Student: The target is a BppU N-terminal domain-containing protein from an unclassified Mesorhizobium, possibly just one domain of it. Its sequence is: MSTTDFTMFAGDAKVLVITVRDAAGAAVNITGATITWEAARSTEDAAVITKTTSDGIEITDATHGVFEVTLDPADTDDLFGLYYHEAELTQTGDPFTVLTGSLVVERTLIRAS

The starting design is a 75-residue minibinder: MTMFDFLNSEKFKKLMDSAGIKDEDERQDVLVNIQVAYMNGFKSGDELRIEFLKERFSDEQMKELMRMLEEAMNQ

What is the site like?

Tutor: The target's strands present Leu82, Tyr83, Tyr84 and Val104 for packing, beside Ser102 and a stretch from Asp5 to Thr7. Phe80 and Gly81 lie in a loop, and Arg41, Glu106 and Arg107 add charge. The binder meets this surface mainly with its first and third helices. Every structure and outcome here is computed, and none comes from an experiment.

Student: Each round mutates the template, the best binder so far. What happens with methionine in place of Gln28 and glutamate in place of Asp29, both in helix 3?

Tutor: The pair scores below the template. Glu29 keeps the salt bridge to the target's Arg107. Met28 packs against the target's Phe80, Gly81 and Leu82, but loses glutamine's hydrogen bonds to Arg41 and the Leu82 backbone, which may be the cost.

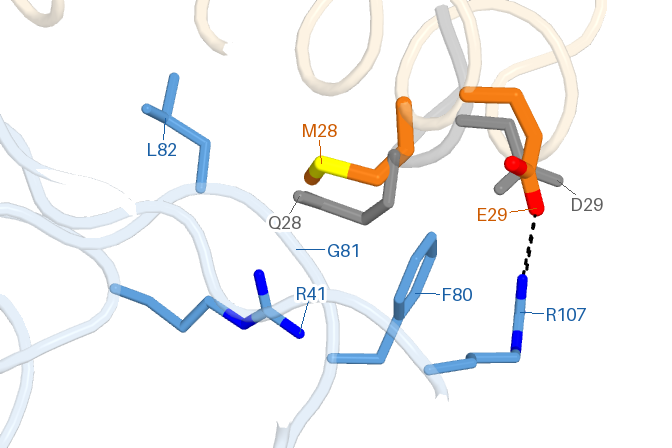
Met28 and Glu29 near the target's Arg41, Phe80, Leu82 and Arg107, with old side chains gray, new ones orange and target residues blue. The close-ups each come from a single predicted structure, whose polar contacts are dashed; the text follows the consensus of the predictions, so the two can differ.

Student: What about tyrosine in place of Asp25 and arginine in place of Val32, on the same helix?

Tutor: The prediction is about level, so the template stays. Tyr25 turns a glancing contact into packing on the target's Phe80 and a hydrogen bond to Arg107. Arg32 forms a salt bridge with the target's Glu106, but the binder's Arg49 loses its own, and Arg32 sits near the like-charged Arg107. Gains and costs may cancel.

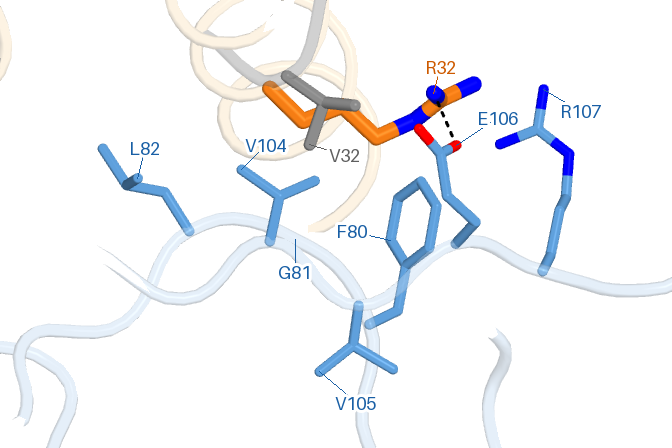
Arginine in place of Val32, with the target's Val104, Glu106 and Arg107.

Student: And aspartate in place of Phe4, in helix 1, with proline in place of Asp29?

Tutor: That comes out far behind in the prediction, with no reliable placement on the target. Phe4 normally covers the target's Leu82, Tyr83 and Tyr84, a greasy patch ill suited to a carboxylate. Proline cannot form the salt bridge to Arg107 and may distort the helix. Either could be responsible.

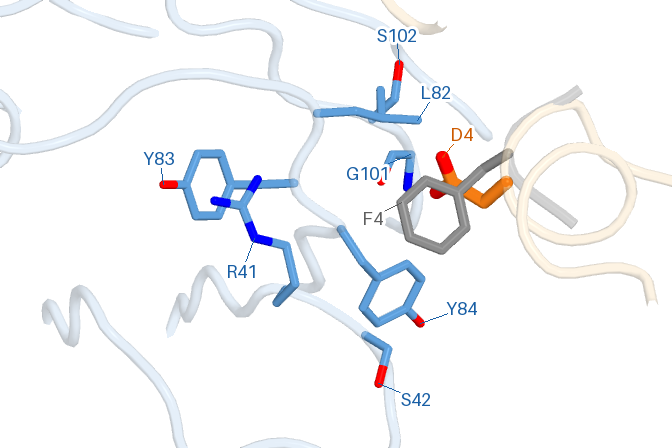
Aspartate in place of Phe4, laid onto the template's pose near the target's Leu82, Tyr83 and Tyr84.

Student: How does alanine in place of Asp25 fare alongside aspartate in place of Leu31, in helix 3?

Tutor: It underperforms heavily in silico, and the binding mode is uncertain. Asp25 only grazes the target, whereas Leu31 rests on the target's Leu82. A charge at that nonpolar contact seems the likelier problem.

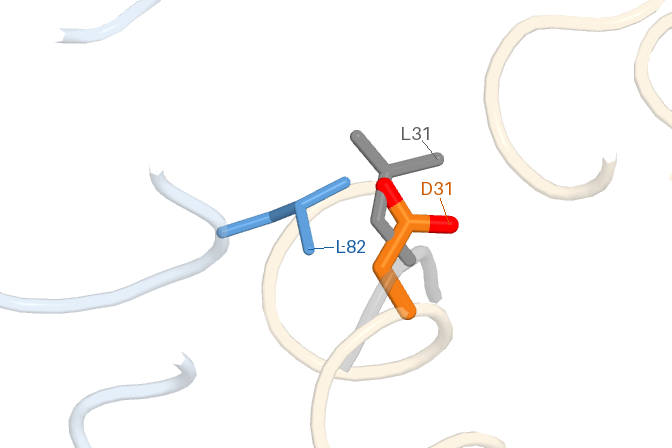
Aspartate in place of Leu31, beside the target's Leu82.

Student: What of tyrosine in place of Gln28, with glutamate in place of Asp29?

Tutor: The predicted effect is strongly negative, with no trustworthy pose. The first round also has Glu29 and falls less, so tyrosine looks worse than methionine here. Its rigid ring may not fit where glutamine reaches the target's Arg41 and Leu82 backbone.

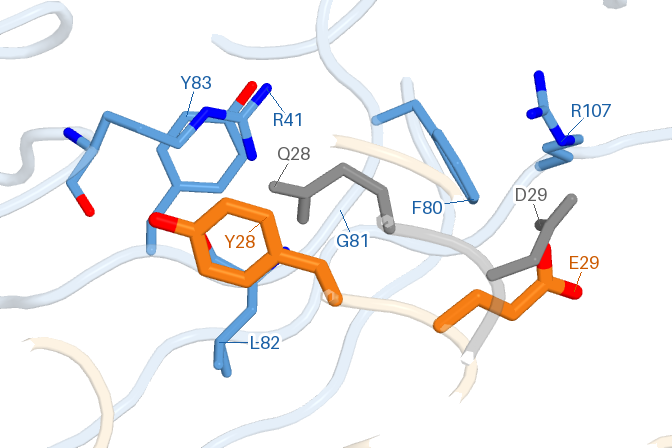
Tyr28 and Glu29, laid onto the template's pose near the target's Arg41, Phe80, Leu82 and Arg107.

Student: Suppose we have methionine in place of Leu31 and valine in place of Arg49, in helix 4?

Tutor: That scores far below the template. Met31 only brushes the target's Leu82, and Val49 gives up the salt bridge to Glu106 with no lasting contact in return. Both losses could matter.

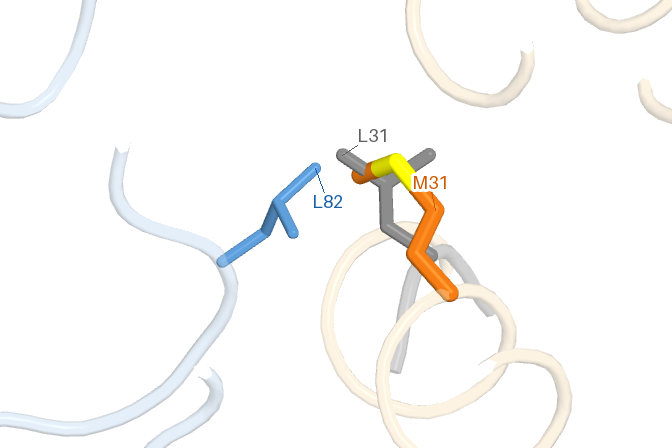
Methionine in place of Leu31, beside the target's Leu82.

Student: What about tryptophan in place of both Phe4 and Asp29?

Tutor: The design comes out behind in the prediction. Trp4 keeps phenylalanine's contacts and also reaches the target's Ser42. Trp29 packs against the target's Phe80 and Arg107 but cannot form a salt bridge, and the added bulk apparently does not compensate.

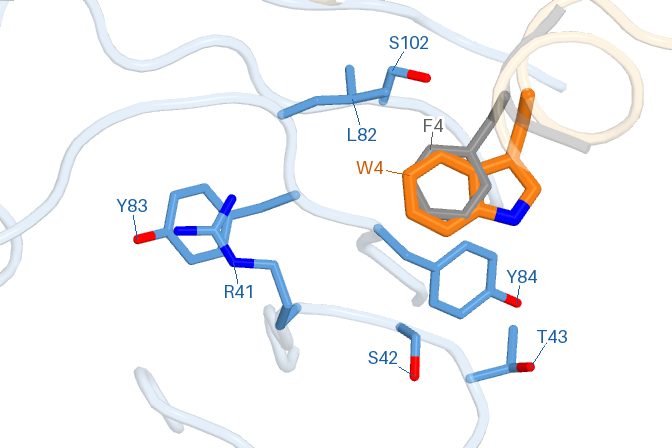
Tryptophan in place of Phe4, with the target's Ser42, Leu82, Tyr83 and Tyr84.

Student: And glutamate in place of Phe4, with tyrosine in place of Met39, in helix 3?

Tutor: The predicted effect is large and negative, leaving the complex poorly defined. Again an acid replaces the ring that covers the target's Leu82, Tyr83 and Tyr84. Tyrosine may also fit the target's Asp5, Phe6 and Thr7 less well than flexible methionine, but this round cannot separate the two.

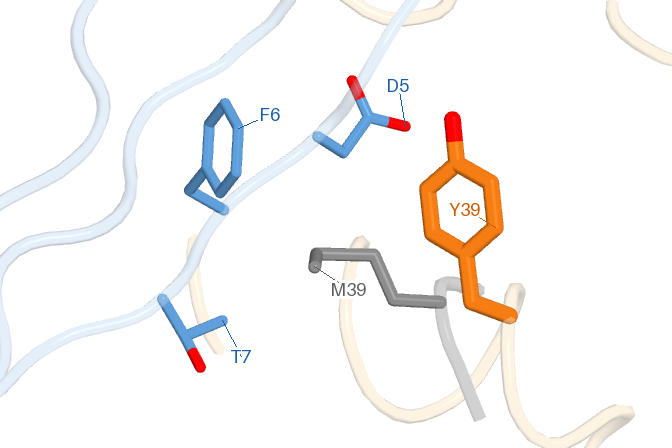
Tyrosine in place of Met39, laid onto the template's pose near the target's Asp5, Phe6 and Thr7.

Student: How do arginine in place of Gln28 and lysine in place of Arg49 do?

Tutor: They underperform by a wide margin in silico, and no convincing pose emerges. Arg28 would put a positive charge beside the target's Arg41, glutamine's hydrogen-bond partner. Lys49 keeps its charge but is shorter and may reach the target's Glu106 less easily.

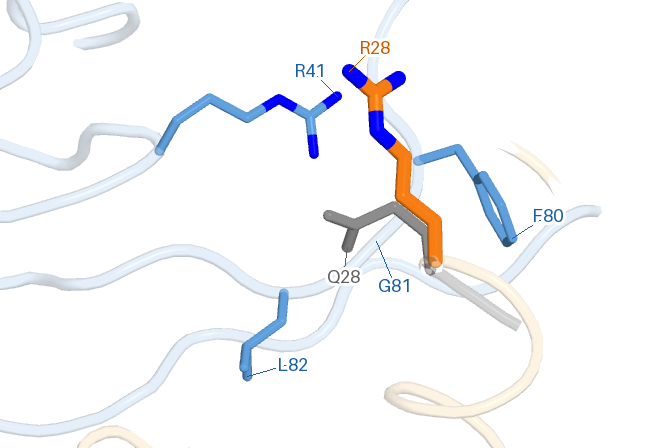
Arginine in place of Gln28, with the target's Arg41, Phe80, Gly81 and Leu82.

Student: What happens with methionine in place of Phe4 and phenylalanine in place of Leu31?

Tutor: This scores well below the template. Both still touch the target's Leu82, but Met4 trades Tyr83 for Ser102, and the binder's Asp29, Gln35 and Val36 each lose some packing while other contacts appear. This suggests that shape matters around Leu82 as well as hydrophobicity.

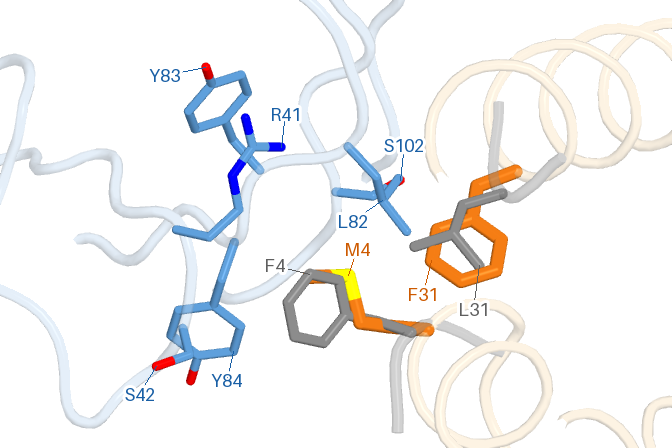
Met4 and Phe31, with the target's Leu82, Tyr83, Tyr84 and Ser102.

Student: And asparagine in place of Gln28, with histidine in place of Arg49?

Tutor: The pair lands far behind in the prediction, without a dependable pose. Asparagine keeps the amide but may be too short to span the target's Arg41 and Leu82 backbone. Histidine, short and mostly neutral, is an unlikely salt-bridge partner for the target's Glu106.

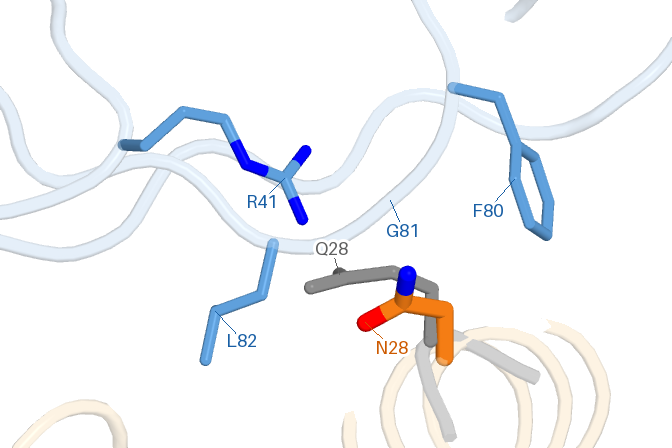
Asparagine in place of Gln28, with the target's Arg41, Phe80, Gly81 and Leu82.

Student: What about asparagine in place of Leu31 and aspartate in place of Val36, both in helix 3?

Tutor: In silico, that underperforms badly, and the binder's position is unresolved. The original side chains pack against the target's Leu82 and Val104, respectively. Polar groups probably suit those surfaces poorly, and Asp36 might also repel the target's Glu106.

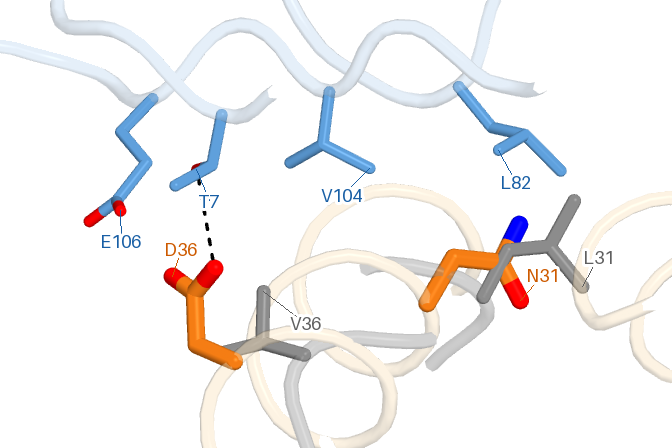
Asn31 and Asp36, with the target's Thr7, Leu82, Val104 and Glu106.

Student: How about aspartate in place of Leu7, in helix 1, and tryptophan in place of Asp25?

Tutor: The predicted effect is sharply negative, with no clear binding mode. Leu7 also rests on the target's Leu82, so a charge there is the main suspect. Position 25 accepts tyrosine in the second round, though tryptophan is bulkier still.

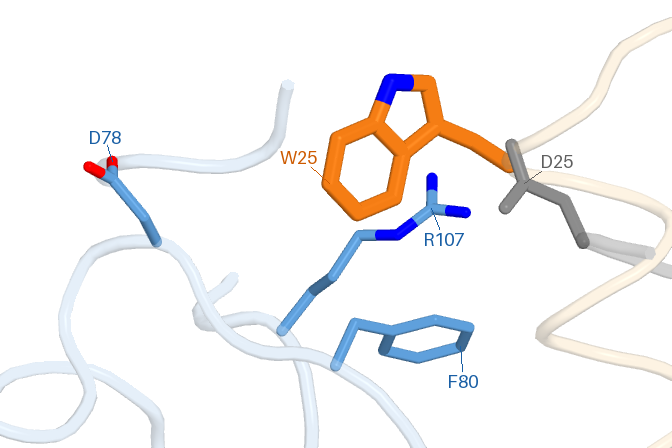
Tryptophan in place of Asp25, with the target's Asp78, Phe80 and Arg107.

Student: What of glutamate in place of Asp29, with histidine in place of Gln35, in helix 3?

Tutor: That scores far above the template and replaces it. Glu29 retains the packing on the target's Phe80 and the salt bridge to Arg107. His35 keeps glutamine's hydrogen bond to Ser102 and contact with Val104, and its ring now packs against Asp5 and Ser102 while leaving Leu82. A flat ring that also hydrogen-bonds plausibly suits this partly polar spot, though neither mutation is tested alone.

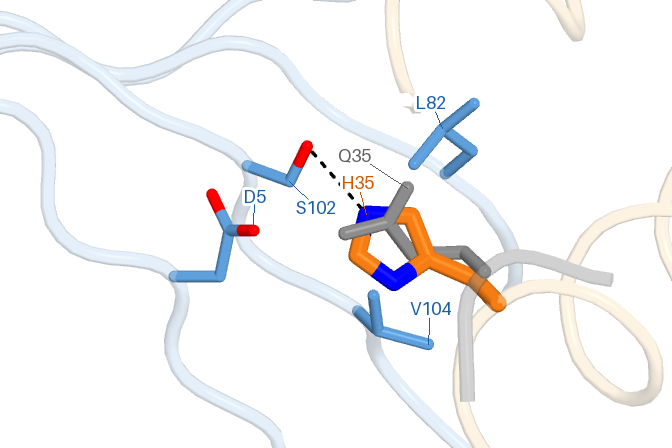
Histidine in place of Gln35, with the target's Asp5, Leu82, Ser102 and Val104.

Student: With Glu29 and His35 carried forward, what happens with phenylalanine in place of Glu24, in helix 3, and glutamate in place of Asp46, in a loop?

Tutor: The variant comes out far behind the new template in the prediction, and its pose is unreliable. Neither original residue holds a steady contact with the target, so the contacts do not explain the drop.

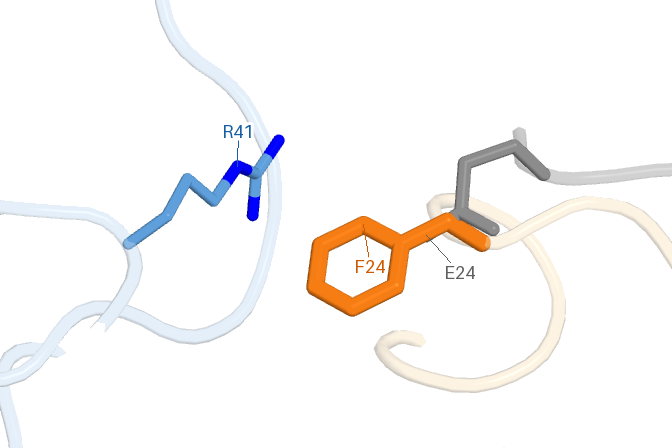
Phenylalanine in place of Glu24, laid onto the template's pose near the target's Arg41.

Student: And glutamine in place of Val36, with glutamate in place of Asp46?

Tutor: It scores far below the template. Val36 touches the target only lightly by now, whereas Gln36 hydrogen-bonds to the target's Thr7 and packs against Thr7 and Val104. However, the binder's His35 loses its packing on Asp5 and Ser102, and Met39 leaves Thr7. Glu46 makes no lasting contact. The new bond may come at its neighbors' expense.

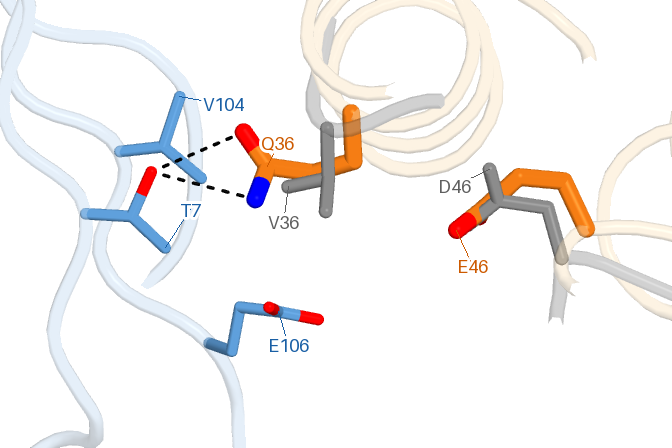
Gln36 and Glu46, with the target's Thr7, Val104 and Glu106.

Student: What about phenylalanine in place of Glu24 together with glutamine in place of Val36?

Tutor: The predicted effect is heavily negative, and no credible pose results. Glutamine could again be crowding the space near the target's Thr7 and Val104, but there are no reliable contacts to confirm it.

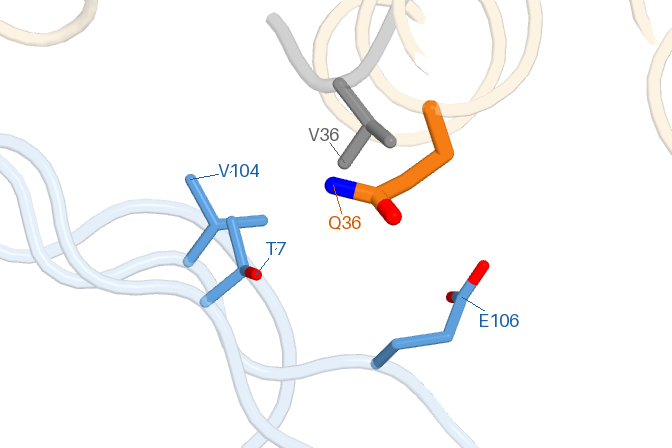
Glutamine in place of Val36, with the target's Thr7, Val104 and Glu106.

Student: How does lysine in place of Ser18, in helix 2, do with glutamine in place of Val36?

Tutor: That pair greatly underperforms in silico. Position 18 has no stable contact before or after. Gln36 again bonds to the target's Thr7, while the binder's His35 and Met39 lose Asp5, and Val32 loses Glu106. Since Gln36 falls behind with each different partner, it is the likely cause.

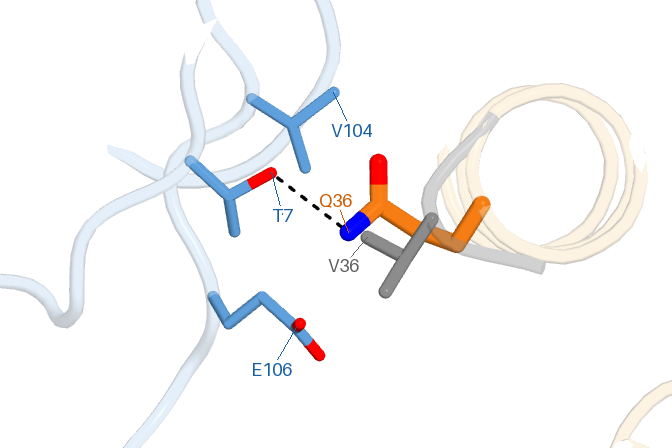
Glutamine in place of Val36, near the target's Thr7, Val104 and Glu106.

Student: And phenylalanine in place of Glu24, with leucine in place of Ala37, in helix 3?

Tutor: This comes out ahead in the prediction and becomes the template. Phe24 gains packing against the target's Arg41, and aromatic rings often pair well with arginine. Leu37 has no steady target contact, like alanine before it, so any benefit would be indirect, perhaps through the binder's fold. Phe24 also appears in earlier losing pairs, so it cannot take the credit alone.

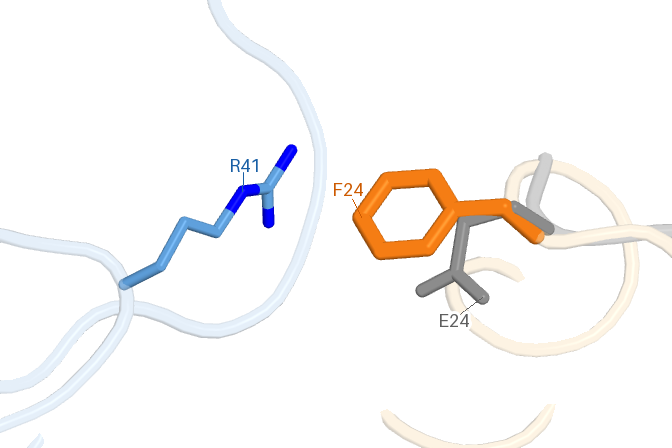
Phenylalanine in place of Glu24, beside the target's Arg41.

Student: Which design is best overall?

Tutor: The latest template, carrying Phe24, Glu29, His35 and Leu37. It scores far above the starting design, with a confidently predicted interface. Its sequence is: MTMFDFLNSEKFKKLMDSAGIKDFDERQEVLVNIHVLYMNGFKSGDELRIEFLKERFSDEQMKELMRMLEEAMNQ

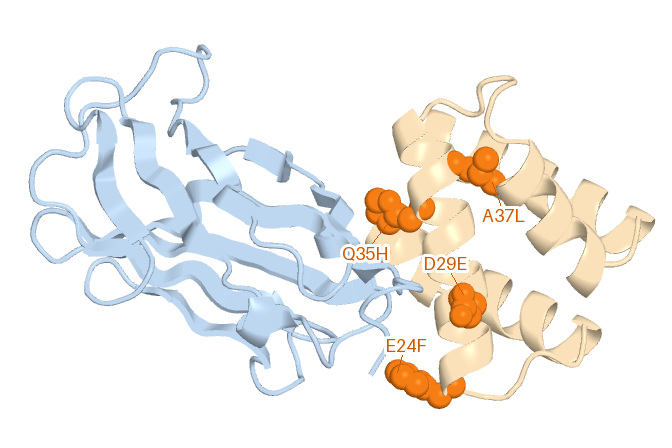
The whole final complex, with the target pale blue, the binder pale orange and the side chains that differ from the start as orange spheres.

Student: So what does this target want from a binder?

Tutor: The predictions favor a nonpolar cluster around the target's Leu82, made of the binder's Phe4, Leu7 and Leu31, with the ring also covering Tyr83 and Tyr84. Val32 packs against the target's Gly81 and Val104, and Met39 lies along Asp5 to Thr7.

Around these, they favor glutamine at binder position 28, hydrogen-bonding to the target's Arg41 and Leu82 backbone, an acid at 29 facing Arg107, and arginine at 49 facing Glu106. Histidine at 35 by the target's Ser102 comes ahead together with Glu29, and phenylalanine at 24 against Arg41 together with Leu37.

They disfavor charged or polar groups in the Leu82 cluster, replacements for Gln28, and glutamine or aspartate in place of the small, nonpolar Val36. Since the mutations all come in pairs, these preferences are inferences, firmest where a pattern repeats.